The target is Amoebiasin-2 from Entamoeba.

Target sequence: MKQFIFFALLCTSTYAAIHILTEKEDHATLHISFNDLIKIQLRTNPSTGYAWNIEYPTDTFSLSQDTIKAEPHPSGMVGFPSIREIQLKPLKVGTTTIKLGYSRPWEKGKEPLRSLTYSVVIR

Starting nanobody (VHH), numbered sequentially along the chain: QLQLVESGGGLVQAGGSMRLSCAASGSLPFYWPGWHRQAPGKQRELVAAIYGEATHYDDSVKGRFTISRDNTKNTVYLQMNSLKVEDTAVYYCARRSLGGNGKVYWGQGTQVTVSS

All structures and binding outcomes here are computed predictions, with no experiment behind them.

## Design 1: positions 30 and 99

With Phe30Asn in CDR1 and Gly99Arg in CDR3, the nanobody scores level with the starting sequence. Phe30 lies against target Asp66, Thr67, Ile68 and Arg84; the smaller Asn30 hydrogen-bonds to Asp66 but leaves Thr67 and Ile68. Arg99 forms a salt bridge with Asp66 and reaches target Ile54 and Leu63, while binder positions 99 and 101 lose their hydrogen bonds to target Tyr56. Gains and losses may cancel, and neither substitution is kept.

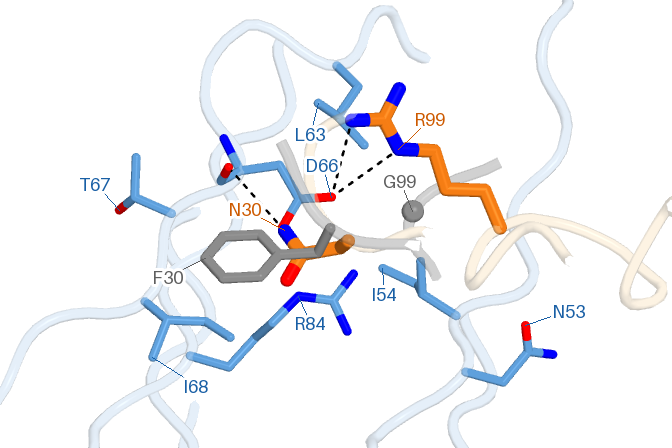
Gly99Arg and Phe30Asn near target Leu63, Asp66 and Arg84, with old side chains gray, new ones orange and target residues blue. Dashes in these pictures mark polar contacts in a single prediction; the text follows the consensus of the predictions, so the two can differ.

## Design 2: position 99

Gly99Ser comes out ahead in the prediction. Glycine offers only a backbone hydrogen bond to target Tyr56, whereas serine bonds to target Asp66. A small hydroxyl is a good partner for a carboxylate, which plausibly explains the gain. Binder Ala54 also comes into contact with target Trp106. This design becomes the parent sequence, the one on which further substitutions are made.

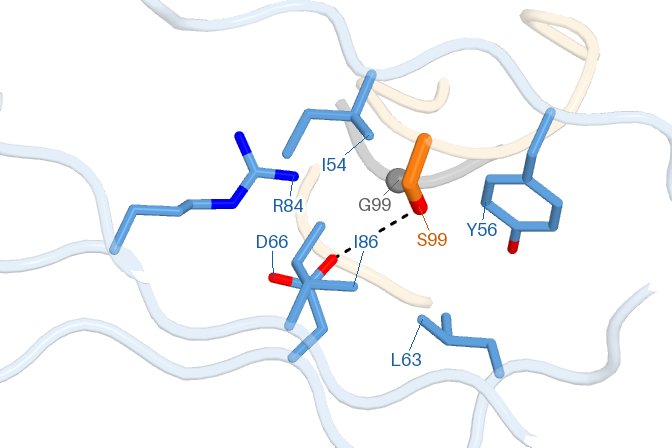
Gly99Ser among target Tyr56, Leu63, Asp66 and Arg84.

## Design 3: positions 32 and 54

Trp32Leu and Ala54Gly together score far below the parent sequence. In the parent, binder Trp32 rests against target Pro105 and Trp106, and Ala54 also touches Trp106. The variant cannot be placed reliably on the target, so its contacts are unknown. Both substitutions remove nonpolar surface from the same patch, a likely cause, though their effects cannot be separated.

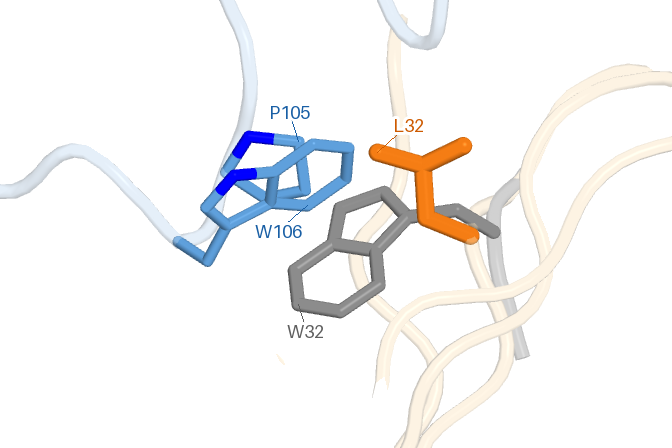
Trp32Leu beside target Pro105 and Trp106.

## Design 4: positions 30 and 99

The prediction puts Phe30Gln with Ser99Thr ahead of the parent sequence. Gln30 retains the ring's contacts with target Asp66, Ile68 and Arg84 and adds a backbone hydrogen bond to Asp66. Thr99 exchanges serine's bond to Asp66 for packing against target Tyr56 and Leu63, and binder Pro29 now meets Asp66. The benefit could come from either position, and both substitutions enter the parent sequence.

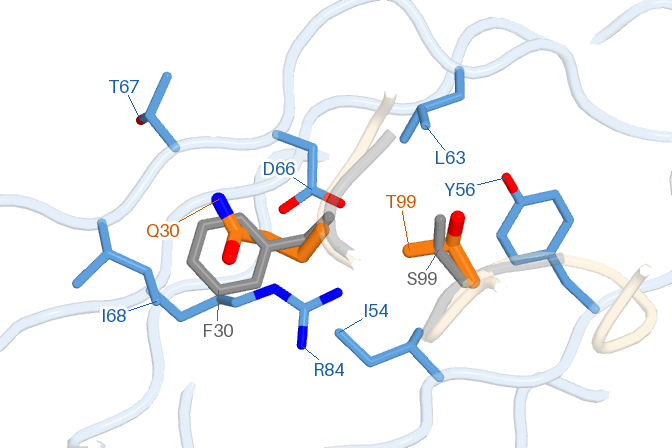
Ser99Thr and Phe30Gln with target Tyr56, Leu63, Asp66, Ile68 and Arg84.

## Design 5: position 101

Asn101Gly scores below the parent sequence. Asn101 sits against target Thr58, while glycine only grazes target Ile54. Its neighbors suffer too: binder Thr99 loses contact with target Tyr56, and Gly100 loses its backbone hydrogen bond to that residue. Another glycine probably leaves this stretch of CDR3 too flexible, and Asn101 stays.

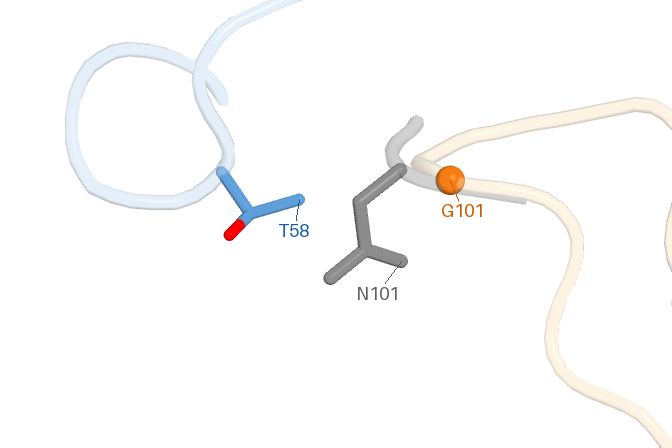
Asn101Gly next to target Thr58.

## Design 6: position 30

With Gln30Tyr, the design comes out behind in the prediction. Tyrosine covers the same target residues, Asp66, Ile68 and Arg84, but the backbone hydrogen bond to Asp66 disappears. The rigid ring may hold the main chain less favorably than a flexible glutamine does, so the parent keeps Gln30.

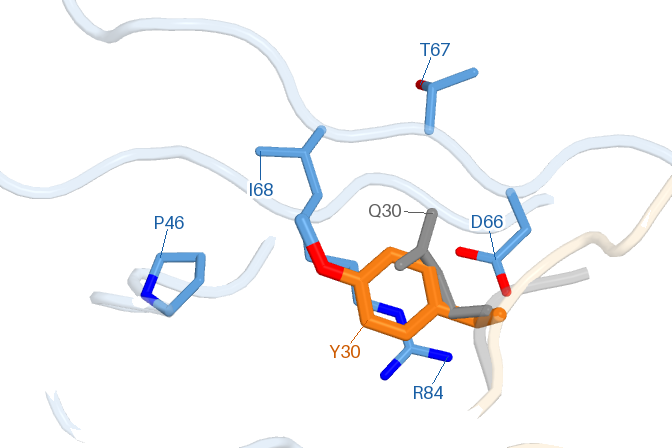
Gln30Tyr facing target Asp66, Ile68 and Arg84.

## Design 7: positions 29, 30 and 100

Combining Pro29Gly, Gln30Ile and Gly100Thr leaves the design far behind the parent sequence. Ile30 preserves the contacts of glutamine, but Gly29 largely gives up proline's packing against target Leu63 and Asp66. Thr100 loses the backbone hydrogen bonds that glycine makes with target Ile54 and Tyr56, and binder Asn101 leaves target Thr58. These losses suggest that both loops are disturbed, despite new contacts from binder Leu28 to target Leu63 and Ser64.

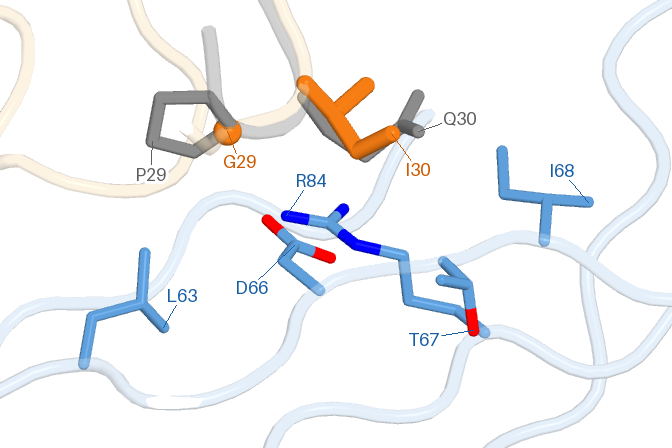
Gln30Ile and Pro29Gly near target Leu63, Asp66, Ile68 and Arg84.

## Design 8: positions 33 and 99

Pro33Asp paired with Thr99Ser scores above the parent sequence. Binder position 33 has no lasting contact with the target in either form. Ser99 only brushes its surroundings, including target Tyr56 and Leu63, where threonine packs. Framework Leu46 gains contact with target Trp106, but binder Gln30 loses its bond to target Asp66 and binder Glu53 leaves target Ser47. The contacts do not explain the improvement. Both substitutions are carried forward.

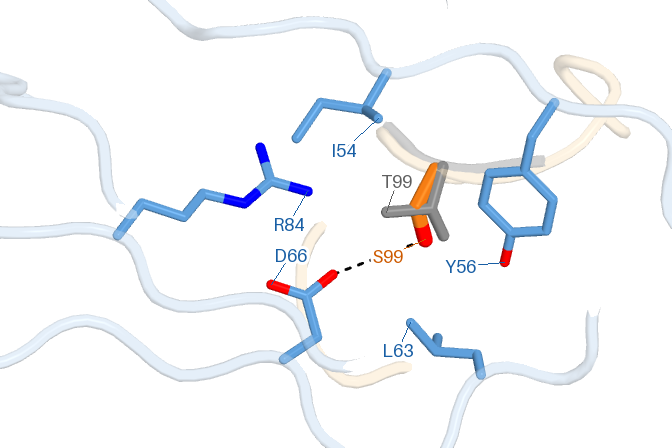
Thr99Ser among target Ile54, Tyr56, Leu63 and Asp66.

## Design 9: position 56

His56Phe, in the binder's CDR2, roughly ties with the parent sequence. Either ring lies against target Trp106, although binder Leu46 loses its contact there in the variant. The extra hydrophobicity of phenylalanine seems to bring no net advantage, and histidine is retained.

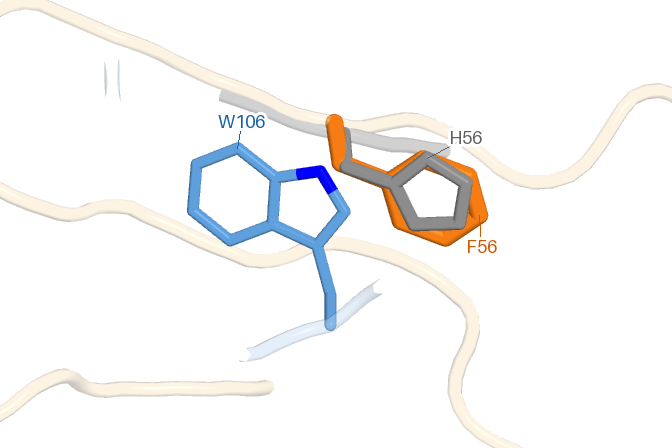
His56Phe beside target Trp106.

## Design 10: position 30

On its own, Gln30Ile scores about even with the parent sequence. Both side chains contact target Asp66, Ile68 and Arg84. In this parent, Gln30 has no hydrogen bond to lose, which may be why a nonpolar residue covering the same surface serves equally well. The parent is unchanged.

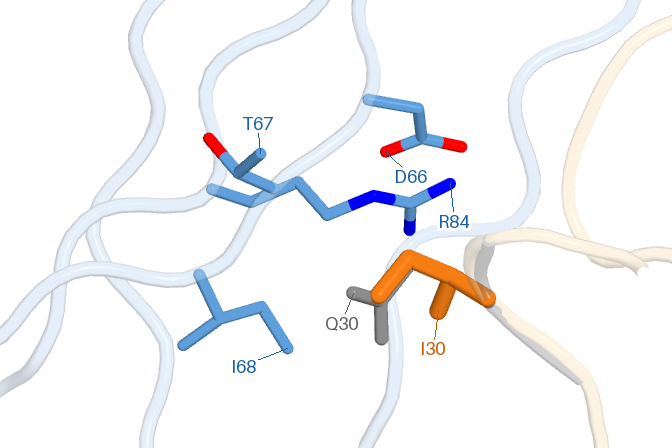
Gln30Ile with target Asp66, Thr67, Ile68 and Arg84.

## Design 11: positions 29, 53 and 100

A design carrying Pro29Trp, Glu53Lys and Gly100Asn comes out ahead in the prediction. Where Pro29 touches only target Asp66, the broad indole of Trp29 spans Leu63, Ser64, Gln65 and Asp66 along a target strand. Binder Gln30 gains a hydrogen bond to the Asp66 backbone, while binder position 53 has no stable contact before or after.

In CDR3, Asn100 gives up glycine's backbone bonds to target Ile54 and Tyr56, but binder Asn101 now bonds to Ile54 and Ser99 to Tyr56. The wider coverage by tryptophan is a plausible source of the gain, although no substitution is tested alone. All three join the parent sequence.

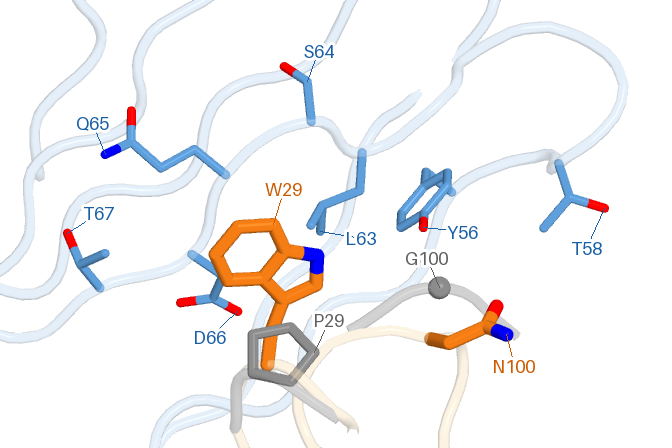
Pro29Trp and Gly100Asn with target Tyr56, Thr58 and Leu63 through Thr67.

## Design 12: positions 29 and 51

Trp29Thr with Tyr51Phe falls behind the parent sequence. Thr29 hydrogen-bonds to target Asp66 but no longer covers Leu63 through Gln65, and binder Gln30 loses its bond to the Asp66 backbone. Phe51 keeps tyrosine's contacts with target Pro46, Gly49, Ala51 and Trp106. This points toward position 29, though a cost from removing the tyrosine hydroxyl cannot be excluded.

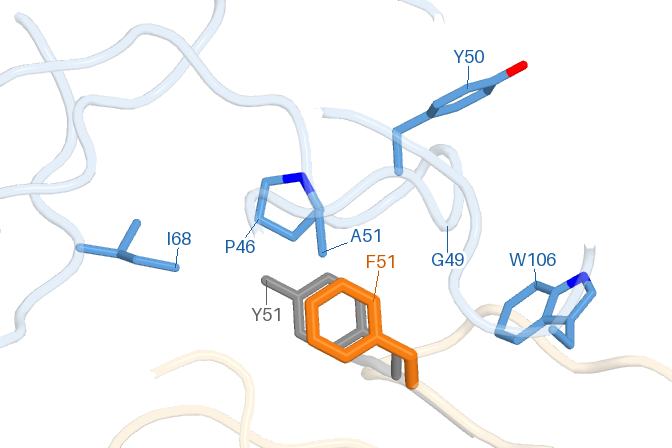
Tyr51Phe among target Pro46, Gly49, Ala51 and Trp106.

## Design 13: positions 29 and 32

Together, Trp29Asn and Trp32Phe score below the parent sequence. Asn29 retains only Asp66 of the target strand, and binder Gln30 again loses its hydrogen bond. Phe32 still meets target Pro105 but, unlike tryptophan, does not reach Trp106. The smaller side chains leave separate patches less covered, and either may contribute.

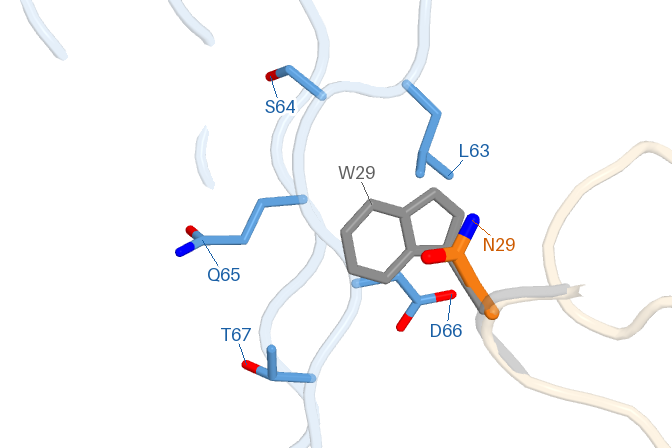
Trp29Asn along target Leu63 through Thr67.

## Design 14: positions 55 and 99

The prediction places Thr55Ile with Ser99Leu far behind the parent sequence. Binder position 55 loses only a glancing contact with target Trp106. Leu99 reaches target Leu63 but forfeits serine's hydrogen bonds to target Asp66 and Tyr56. Binder Leu98 also loses its bond to target Arg84, and the bonds to target Ile54 and Tyr56 shift from binder Asn101 to Asn100. A bulky nonpolar side chain, with nothing to offer the carboxylate, probably forces CDR3 to rearrange.

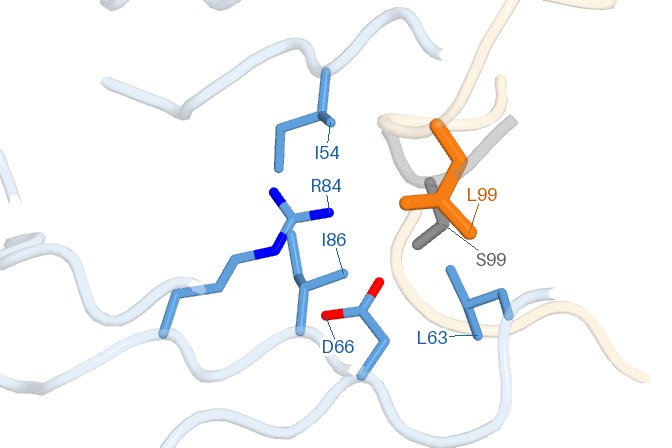
Ser99Leu among target Ile54, Leu63, Asp66 and Arg84.

## Design 15: positions 29, 30 and 101

With Trp29Asn, Gln30Ile and Asn101Ile, the nanobody scores below the parent sequence. Position 29 again keeps only target Asp66. Ile30 adds contact with target Thr67, but its side chain cannot make the hydrogen bond to Asp66 that glutamine has in this parent. Ile101 lies against target Asn53 and Glu55 in place of bonding to the backbone of Ile54 and Tyr56. The new packing apparently fails to repay these losses.

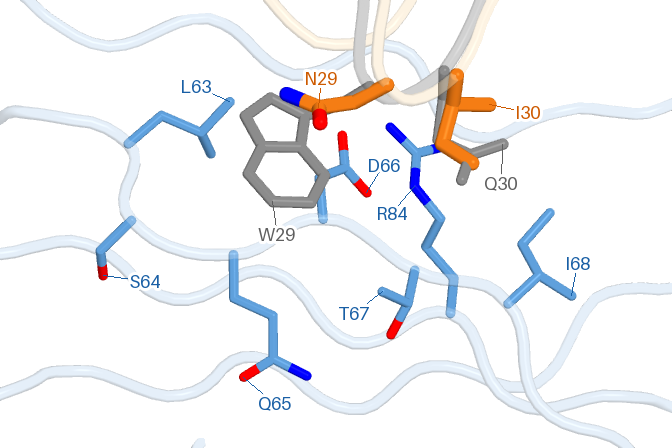
Gln30Ile and Trp29Asn near target Leu63 through Ile68 and Arg84.

## Design 16: positions 29 and 101

Trp29Ser plus Asn101Gly comes out behind in the prediction. Ser29 merely skims target Leu63 and Asp66, and Gly101 lacks asparagine's hydrogen bonds to target Ile54 and Tyr56. Binder Leu28 moves against Leu63 and Ser99 bonds to target Arg84, evidently without making up the difference. The result agrees with the cost of Asn101Gly alone in design 5.

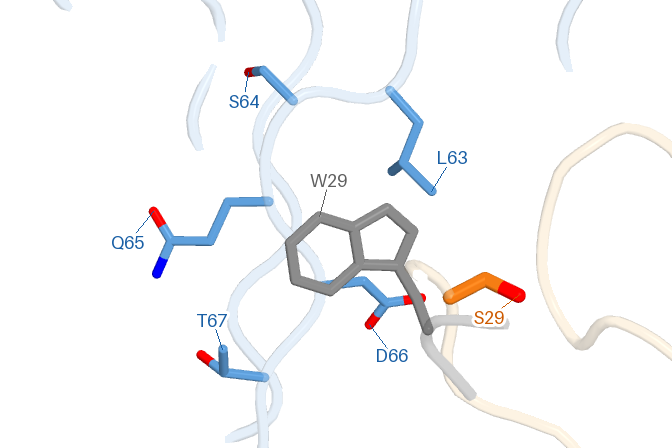
Trp29Ser beside target Leu63, Ser64, Gln65 and Asp66.

## Design 17: positions 29 and 56

The pair Trp29Thr and His56Leu scores far below the parent sequence. As in design 12, Thr29 bonds to target Asp66 while leaving Leu63 through Gln65, and binder Gln30 loses its hydrogen bond. Leu56 still touches target Trp106, but binder Leu46 no longer does. The drop is larger than in design 12 and phenylalanine is tolerated in design 9, so binder position 56 may need a flat ring against Trp106. The contacts alone do not account for the size of the loss.

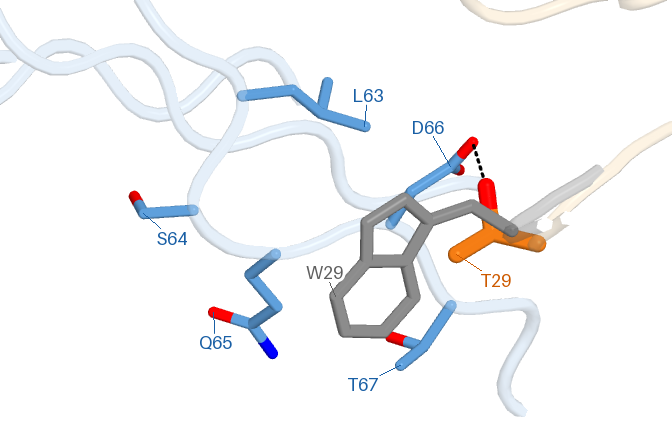
Trp29Thr alongside target Leu63 through Thr67.

## The best design and what the predictions favor

Design 11 is the best overall, scoring far above the starting sequence with a confidently predicted interface. It differs from the start by Pro29Trp, Phe30Gln, Pro33Asp, Glu53Lys, Gly99Ser and Gly100Asn.

Final sequence: QLQLVESGGGLVQAGGSMRLSCAASGSLWQYWDGWHRQAPGKQRELVAAIYGKATHYDDSVKGRFTISRDNTKNTVYLQMNSLKVEDTAVYYCARRSLSNNGKVYWGQGTQVTVSS

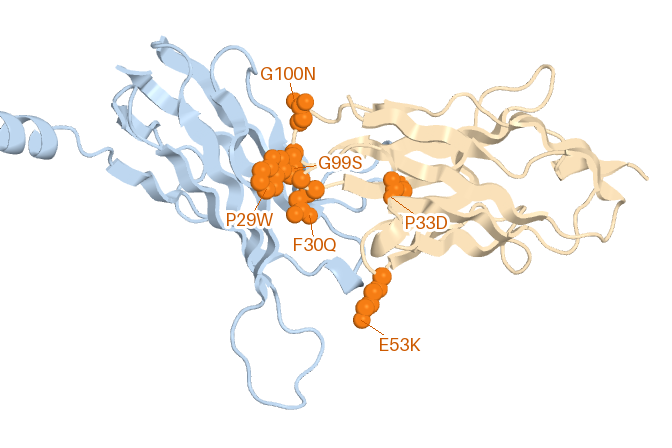
The whole final complex, with the target pale blue, the binder pale orange and side chains that differ from the start as orange spheres.

Along the target strand from Leu63 to Ile68, the predictions favor broad coverage together with hydrogen bonds to Asp66. Tryptophan at binder position 29 supplies the coverage: every design that replaces it with a small residue falls behind, although always alongside other substitutions. Position 30 favors glutamine over tyrosine, with isoleucine comparable where glutamine makes no hydrogen bond.

Around target Pro105 and Trp106, the favored binder presents rings: tryptophan at 32, histidine or phenylalanine at 56, and Tyr51, supported by Leu46 and Ala49. Designs that include leucine at 32 or 56 are predicted to bind much more poorly.

In CDR3, the predictions favor a small hydrogen-bonding serine at 99 facing target Asp66, and asparagine at 101 pairing with the backbone of target Ile54 and Tyr56, while Leu98 bonds through its backbone to target Arg84. Binder Asp33, Lys53 and Asn100 make little or no contact, and their individual value is unknown. The changes to avoid, on these predictions, are shrinking the tryptophans at 29 and 32, removing the ring at 56, placing a bulky nonpolar residue at 99 and putting glycine at 101.